User: The target is a Bacteroidota lipid A biosynthesis N-terminal domain-containing protein.

Target sequence: MDLLFQIFGWVGAFGLLTAFYLNSTKKIDASSKAYQWINFICAILLTINAFHINSYPFIIINVFWAGVALQSIFRLYKNPETSD

Starting minibinder: SHERAKIAAELALNRLKRKMVQKTLKDGKAQIKMVERQIAALEAKGDRSKKEEEELAQKKSNLSQLHDRFLLWQFKDALLAKNIAEHEAALAA

The two are predicted to dock like this:
């Protein structure tokens, strides 16, 4: 039970960190659907973990990150021309 | 000009992200200190019930996870700072 939520935290953290590092080194573009989906899914996992550990600051930041990713996903599907 | 507009938009978003992360680190540090005090209070009790022993164990696990989340966002803050500096340099050129 506690271990499951810890795993959600580790997978989410590793995924977000890896995606951000790849973007920072120009290996993956922010207009990539894959990049935005990774950000969204990992932010959701971290939100679940943040609720488990009763951390409102980490809830807020992860919900914000998920929201930004979701907006970007929506924009990429609506305007395919910007996703070259 | 189009390229400069894209860089400026990414810079604005990264600045907002960093502001949010910095607030999170401040509030997260305060929470870590609060949980540490709660653990100390429970440990100071000489005779804890089984329920209180379980609470203590859970609070220690939560504290460990809070530290891990704090480290994640410290690292992301450093990377945001780097990206912001690179975008600022690109716009200045």

All structures and binding outcomes here are a computer model's predictions, not measurements.

What does V21→M/Q31→M do in the first round?

Model: In the binder's first helix, V21 rests against target I61 and W65, while Q31 hydrogen-bonds to target S55 and the N54 backbone. The variant is a far poorer predicted binder, so the starting design remains the template. M21 keeps only W65, and M31 touches S55 without hydrogen bonding. Losing polar links to this target loop may be costly, though either substitution could be responsible.

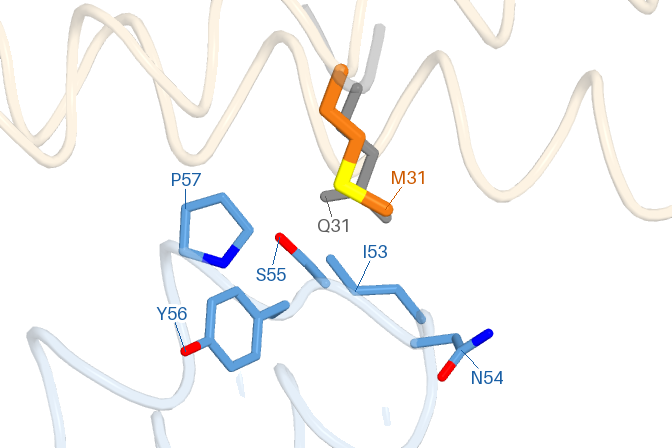
Q31→M beside target I53, N54, S55, Y56 and P57, with the old side chain gray, the new one orange and target residues blue. Dashes in these pictures mark polar contacts in a single prediction; the discussion ignores those that don't recur across predictions.

User: What about K17→Q/L66→I?

Model: Binder K17 lies against target F64 and W65, and L66, in the second helix, meets target I53 and F58. The ranking hardly moves, and the template stays. Q17 keeps the same neighbors, suggesting that they need no positive charge, while I66 gives up F58.

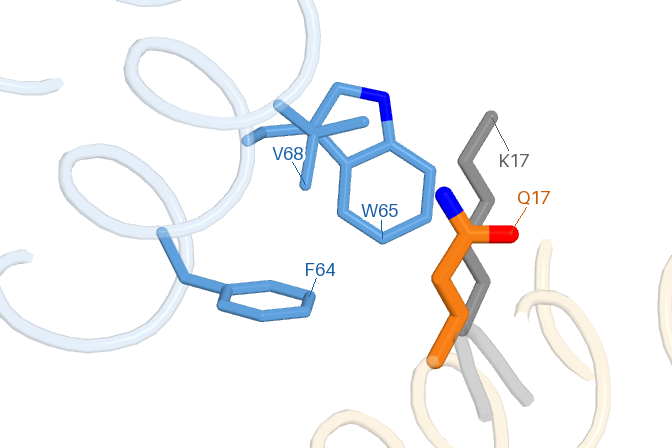
K17→Q near target F64, W65 and V68.

User: How does Q65→I/F70→L fare?

Model: Binder Q65 touches target Q6 and I53 and hydrogen-bonds to N49, while binder F70 only grazes target F58. The modelled interaction gets weaker, so the pair is dropped. I65 retains just I53, L70 remains marginal, and binder Q58 and S61 lose their hydrogen bonds to target D2. Isoleucine has no polar group, so it plausibly disrupts this network.

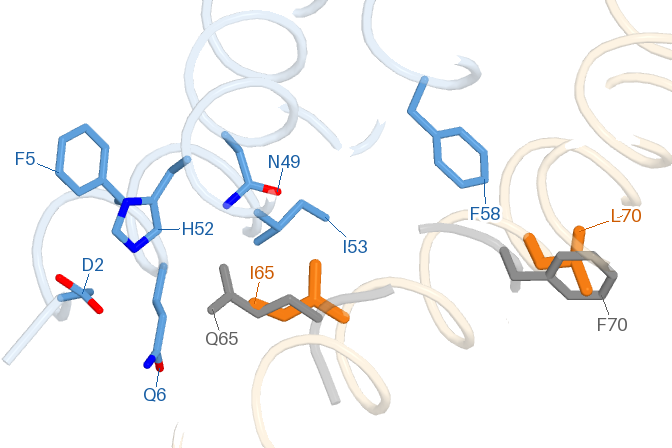
Q65→I/F70→L with target D2, Q6, N49, I53 and F58.

User: And T24→I/W73→V?

Model: Binder T24 sits against target P57, F58 and I61, and W73 spans target L16, F58, I61 and W65. This design ranks far lower and is set aside. I24 adds target I60, V73 reaches only F58, and binder L16 leaves target F64. Crowding at position 24 or valine's poor fit to a helix could contribute, but the pairing doesn't establish that the tryptophan is essential.

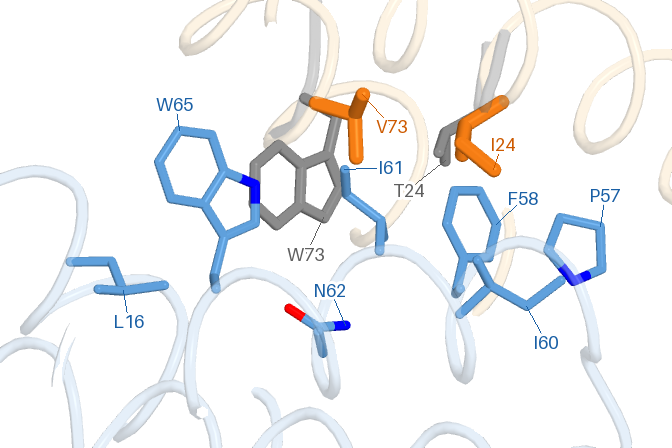
T24→I/W73→V among target L16, P57, F58, I60, I61 and W65.

User: What happens with S61→D/N62→D?

Model: Binder S61 hydrogen-bonds to target D2, and binder N62 touches target I53. The pair is predicted to be harmful and isn't kept. D62 still meets I53, but D61 merely brushes target Q6, and binder Q58 also loses its bond to D2. Repulsion between the added carboxylates and the acidic D2 is a likely cause.

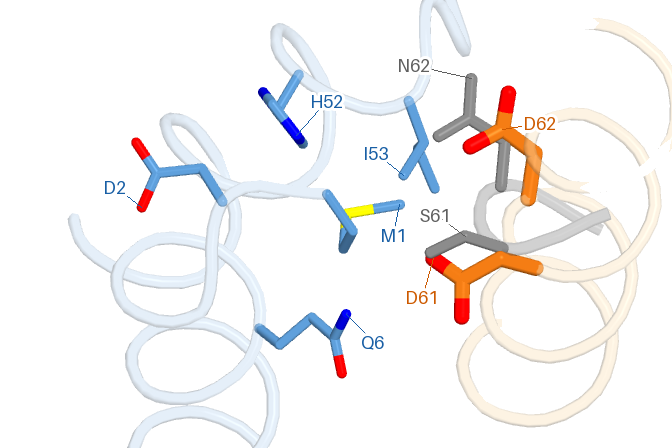
S61→D/N62→D near target D2, Q6, H52 and I53.

User: What does R69→Q/K76→M do?

Model: In the binder's second helix, R69 contacts target G9, L46 and F58 and hydrogen-bonds to N49, while K76 leans on target W65. The variant is predicted to bind more tightly and becomes the template. Q69 keeps F58 and hydrogen-bonds to target N49, N62 and the L46 backbone. M76 nestles among target L16, F20 and W65, and binder D68 gains a hydrogen bond to target W10.

Glutamine's neutral amide can both donate and accept hydrogen bonds, which may suit this polar spot amid hydrophobic residues. Methionine probably fits its greasy surroundings better than a charged lysine. Neither can be credited alone.

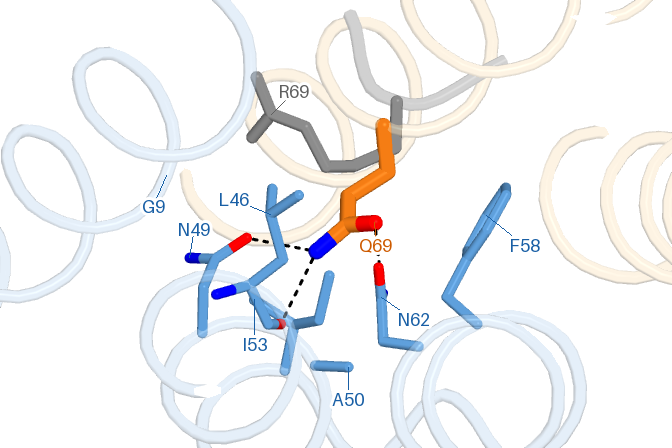
R69→Q among target G9, L46, N49, F58 and N62.

User: How about L16→W/L72→W?

Model: Binder L16 touches target F64, and L72 contacts target A13, L17 and L46. Predicted binding is about the same, so the template is unchanged. W16 stays on F64, while W72 trades L17 for target G9 and W10. The extra bulk seems to rearrange contacts without improving the fit.

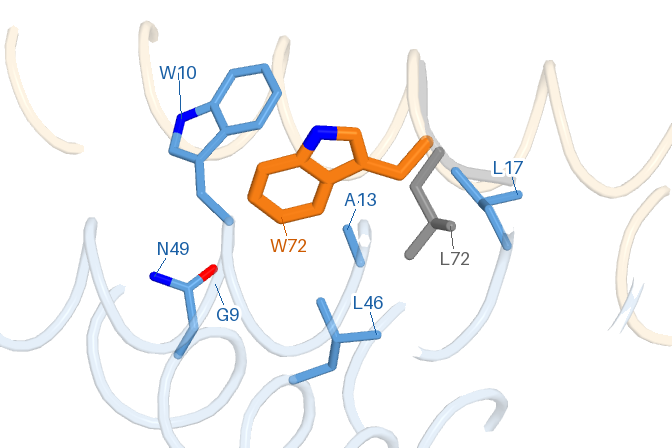
L72→W beside target G9, W10, A13, L17 and L46.

User: And L72→F/F75→W?

Model: Binder L72 lies on target A13, L17 and L46, with binder F75 also against L17. These substitutions are predicted to be harmless but bring no gain, and neither is adopted. F72 adds target L16, and W75 keeps L17. This hydrophobic surface apparently accepts larger rings without needing them.

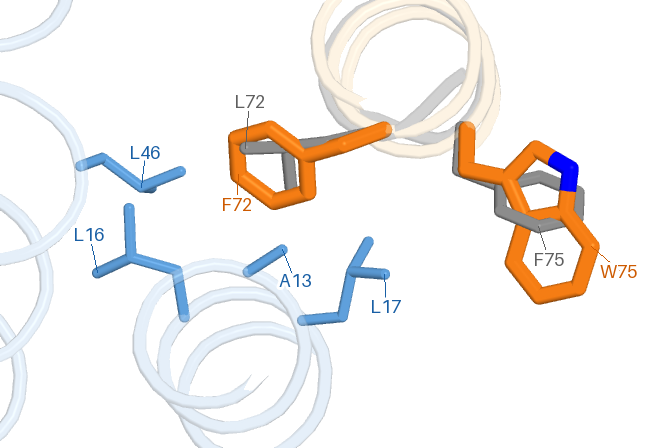
L72→F/F75→W with target A13, L16, L17 and L46.

User: What comes of Q31→N/W73→G?

Model: Binder Q31 hydrogen-bonds to target S55 and the N54 backbone, and W73 now contacts target L16, F58, I61, N62 and W65. The design ranks about level with the template, which stays. N31 preserves the S55 bond, but G73 makes no lasting contact. Elsewhere, binder L79 reaches target Y21, and binder K82 hydrogen-bonds to target S24. Those gains may compensate, or the tryptophan may matter less than its broad footprint suggests.

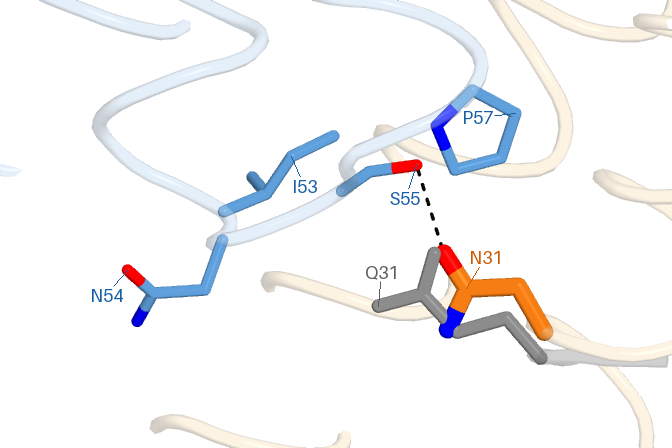
Q31→N near target I53, N54, S55 and P57.

User: What about L66→E/M76→A?

Model: Binder L66 meets target I53 and F58, and M76 sits among target L16, F20 and W65. The modelled interaction holds steady, and the pair isn't carried forward. E66 keeps its neighbors and hydrogen-bonds to target S55 as binder Q31 loses that bond. A76 retains only F20, while binder L79 and K82 again engage target Y21 and S24. Gains and losses may cancel.

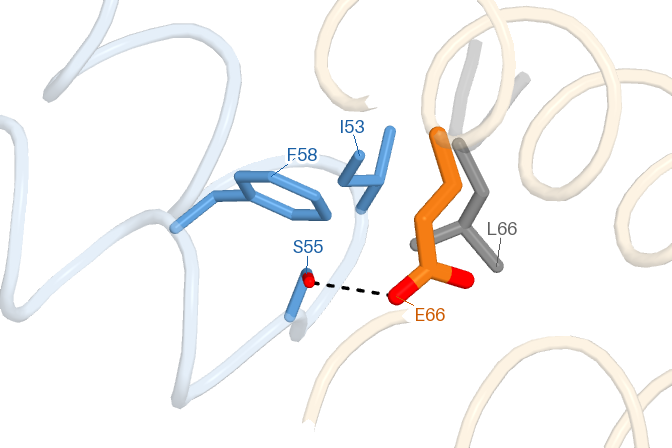
L66→E beside target I53, S55 and F58.

User: How does V21→N/F75→M turn out?

Model: In this template, binder V21 touches target I61, and F75 touches target L17. The result is a better predicted binder and the new template. N21 only skims I61, and M75 keeps L17. The gains appear elsewhere: binder D27 hydrogen-bonds to target Y56, L79 meets target Y21, and K82 bonds to the target S24 backbone. The helices may settle differently, but the substituted residues' own contacts don't explain the improvement.

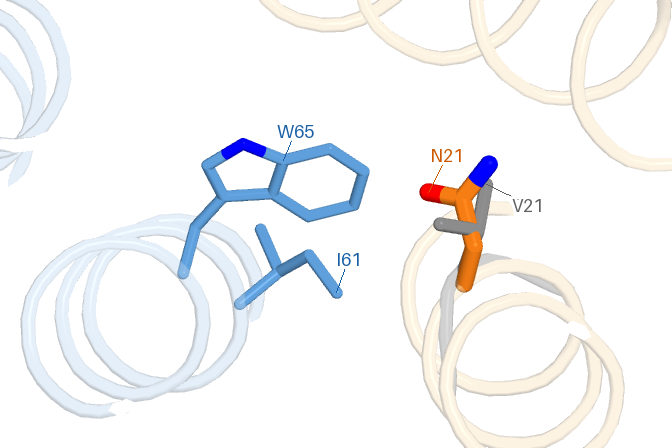
V21→N near target I61 and W65.

User: What does K17→Q/E55→D do from there?

Model: Binder K17 rests on target F64 and W65, whereas E55 has no persistent target partner. The ranking is essentially unchanged, so the template stands. Q17 again keeps the aromatic contacts and D55 stays unengaged, which fits a lysine charge that contributes little.

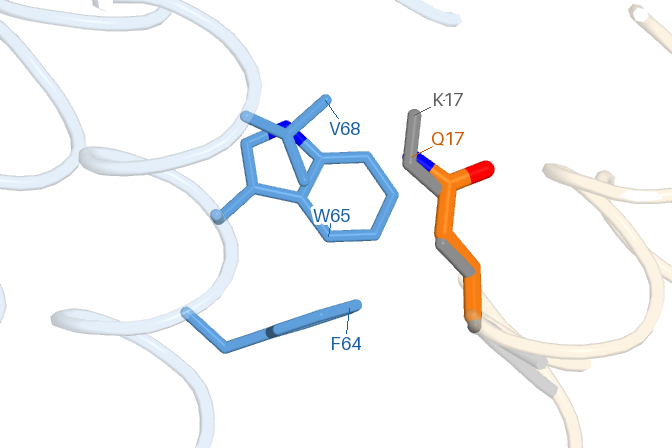
K17→Q alongside target F64, W65 and V68.

User: And N21→Q/F70→E?

Model: Binder N21 grazes target I61, and F70 now lies against target F58. This variant is predicted to bind more weakly and is discarded. Q21 contacts I61 and hydrogen-bonds to target W65, but E70 scarcely reaches F58. Binder D27 loses its bond to target Y56, and binder L72 leaves target L17. A charge beside F58 may be unfavorable, or the longer Q21 may shift the binder despite its new bond.

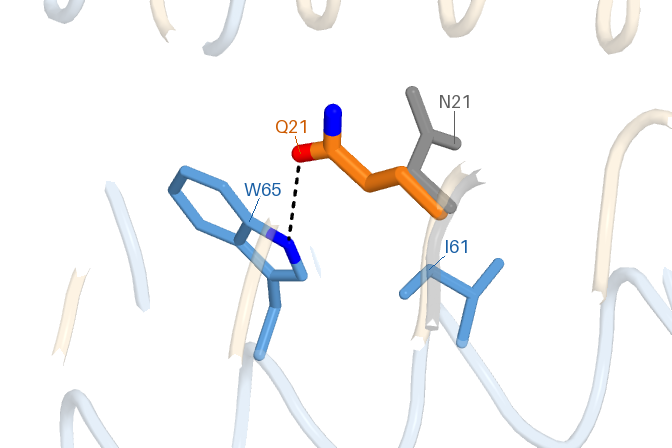
N21→Q with target I61 and W65.

User: What happens with L16→M/S61→K?

Model: Binder L16 touches target F64, and S61 hydrogen-bonds to target D2 and Q6. The pair is predicted to be neutral, leaving the template in place. M16 keeps F64, and K61 forms a salt bridge with D2, but binder Q58 and Q65 lose their bonds to that residue. The bridge seems to replace existing interactions without adding to them.

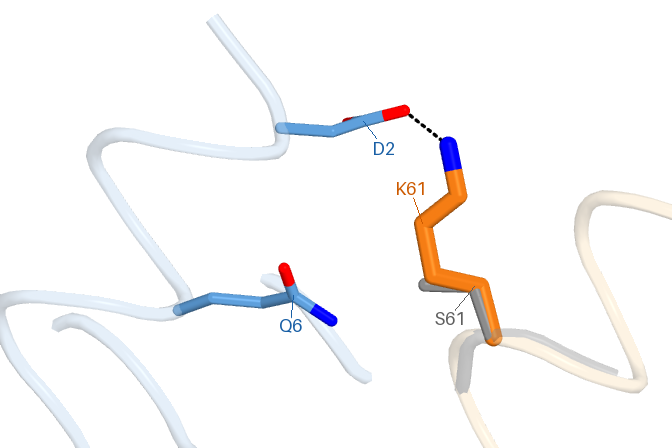
S61→K beside target D2 and Q6.

User: How about N21→Q/Q31→K?

Model: Binder N21 brushes target I61, while Q31 hydrogen-bonds to target S55 and the N54 backbone. The modelled interaction gets much weaker, and neither substitution is kept. Q21 rests on I61, and K31 holds the N54 backbone but loses S55. Binder D27 parts from target Y56, and K82 loses its bond to target S24. As in the first round, a poorer hold on the loop around S55 may matter, although Q21 also appears in another lower-ranked design and could share the blame.

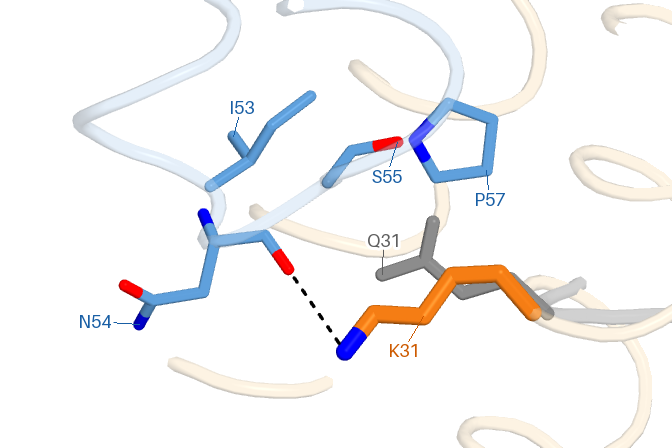
Q31→K near target I53, N54, S55 and P57.

User: What does N62→Y/Q69→V do?

Model: Binder N62 touches target I53. Binder Q69 contacts target F58 and hydrogen-bonds to target N49, N62 and the L46 backbone. The variant ranks far lower, so the template is retained. Y62 adds target H52, but V69 keeps only F58, and the bonds from binder D27 and K82 to target Y56 and S24 disappear. Valine's side chain cannot hydrogen-bond, which is a likely cause, though the bulky tyrosine may contribute.

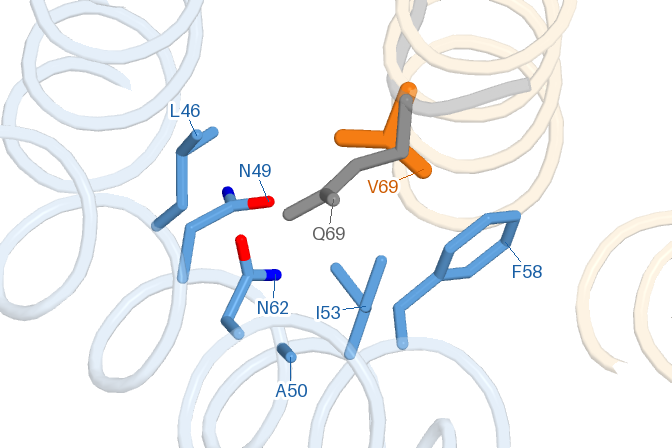
Q69→V among target L46, N49, I53, F58 and N62.

User: And L16→V/F70→M?

Model: Binder L16 lies against target F64, and F70 against target F58. Predicted binding barely changes, and the template stays. M70 keeps F58, suggesting that a flexible hydrophobic chain can replace the ring. V16 hardly reaches F64 and binder K17 loses it, so that contact may be of minor importance.

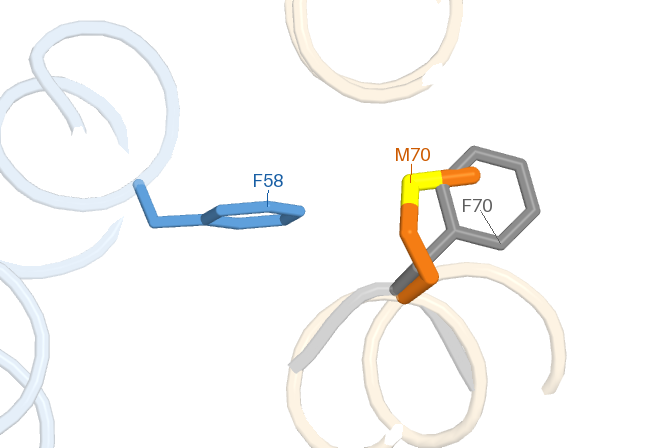
F70→M beside target F58.

User: Which design is best overall?

Model: It is the template carrying V21→N/R69→Q/F75→M/K76→M, a far better predicted binder than the start, with a confidently modelled interface.

Final sequence: SHERAKIAAELALNRLKRKMNQKTLKDGKAQIKMVERQIAALEAKGDRSKKEEEELAQKKSNLSQLHDQFLLWQMMDALLAKNIAEHEAALAA

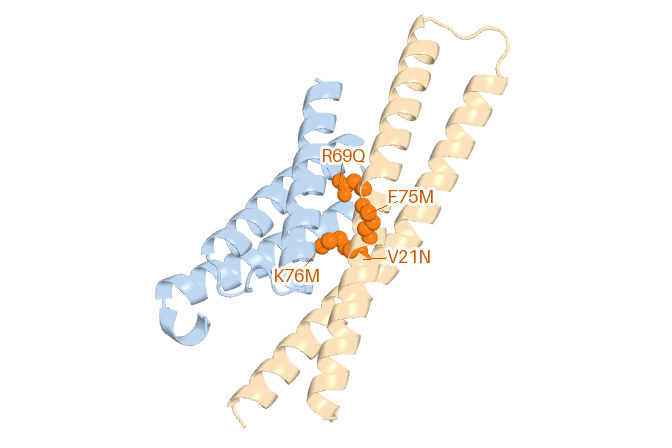
The final complex, with the target pale blue, the binder pale orange and side chains that differ from the start as orange spheres.

User: What does this target want from a binder?

Model: The predictions favor a hydrophobic face with well-placed neutral hydrogen-bonding groups, though the paired substitutions make each position's role an inference. At the center, they favor glutamine at binder position 69 for target N49, N62 and the L46 backbone, supported by binder Q65. The target's N54 to Y56 loop appears to want polar partners: glutamine or asparagine at binder position 31, with D27 nearby.

Along the second helix, binder L72, M75, M76, L79 and L80 cover the hydrophobic patch around target L16, L17, F20 and Y21. Larger rings at 72 and 75 bring no predicted gain, and binder W73 and M76 can each shrink in designs that gain contacts elsewhere. Phenylalanine or methionine suits binder position 70, and serine or lysine at 61 suits target D2. In the first helix, the best design has N21 and T24 near target I61.

The predictions argue against acidic side chains at binder positions 61 and 62 together or at 70, lysine at 31, longer side chains at 21, and T24→I/W73→V. They also disfavor replacing the hydrogen-bonding amides at binder positions 31, 65 and 69 with hydrophobic side chains.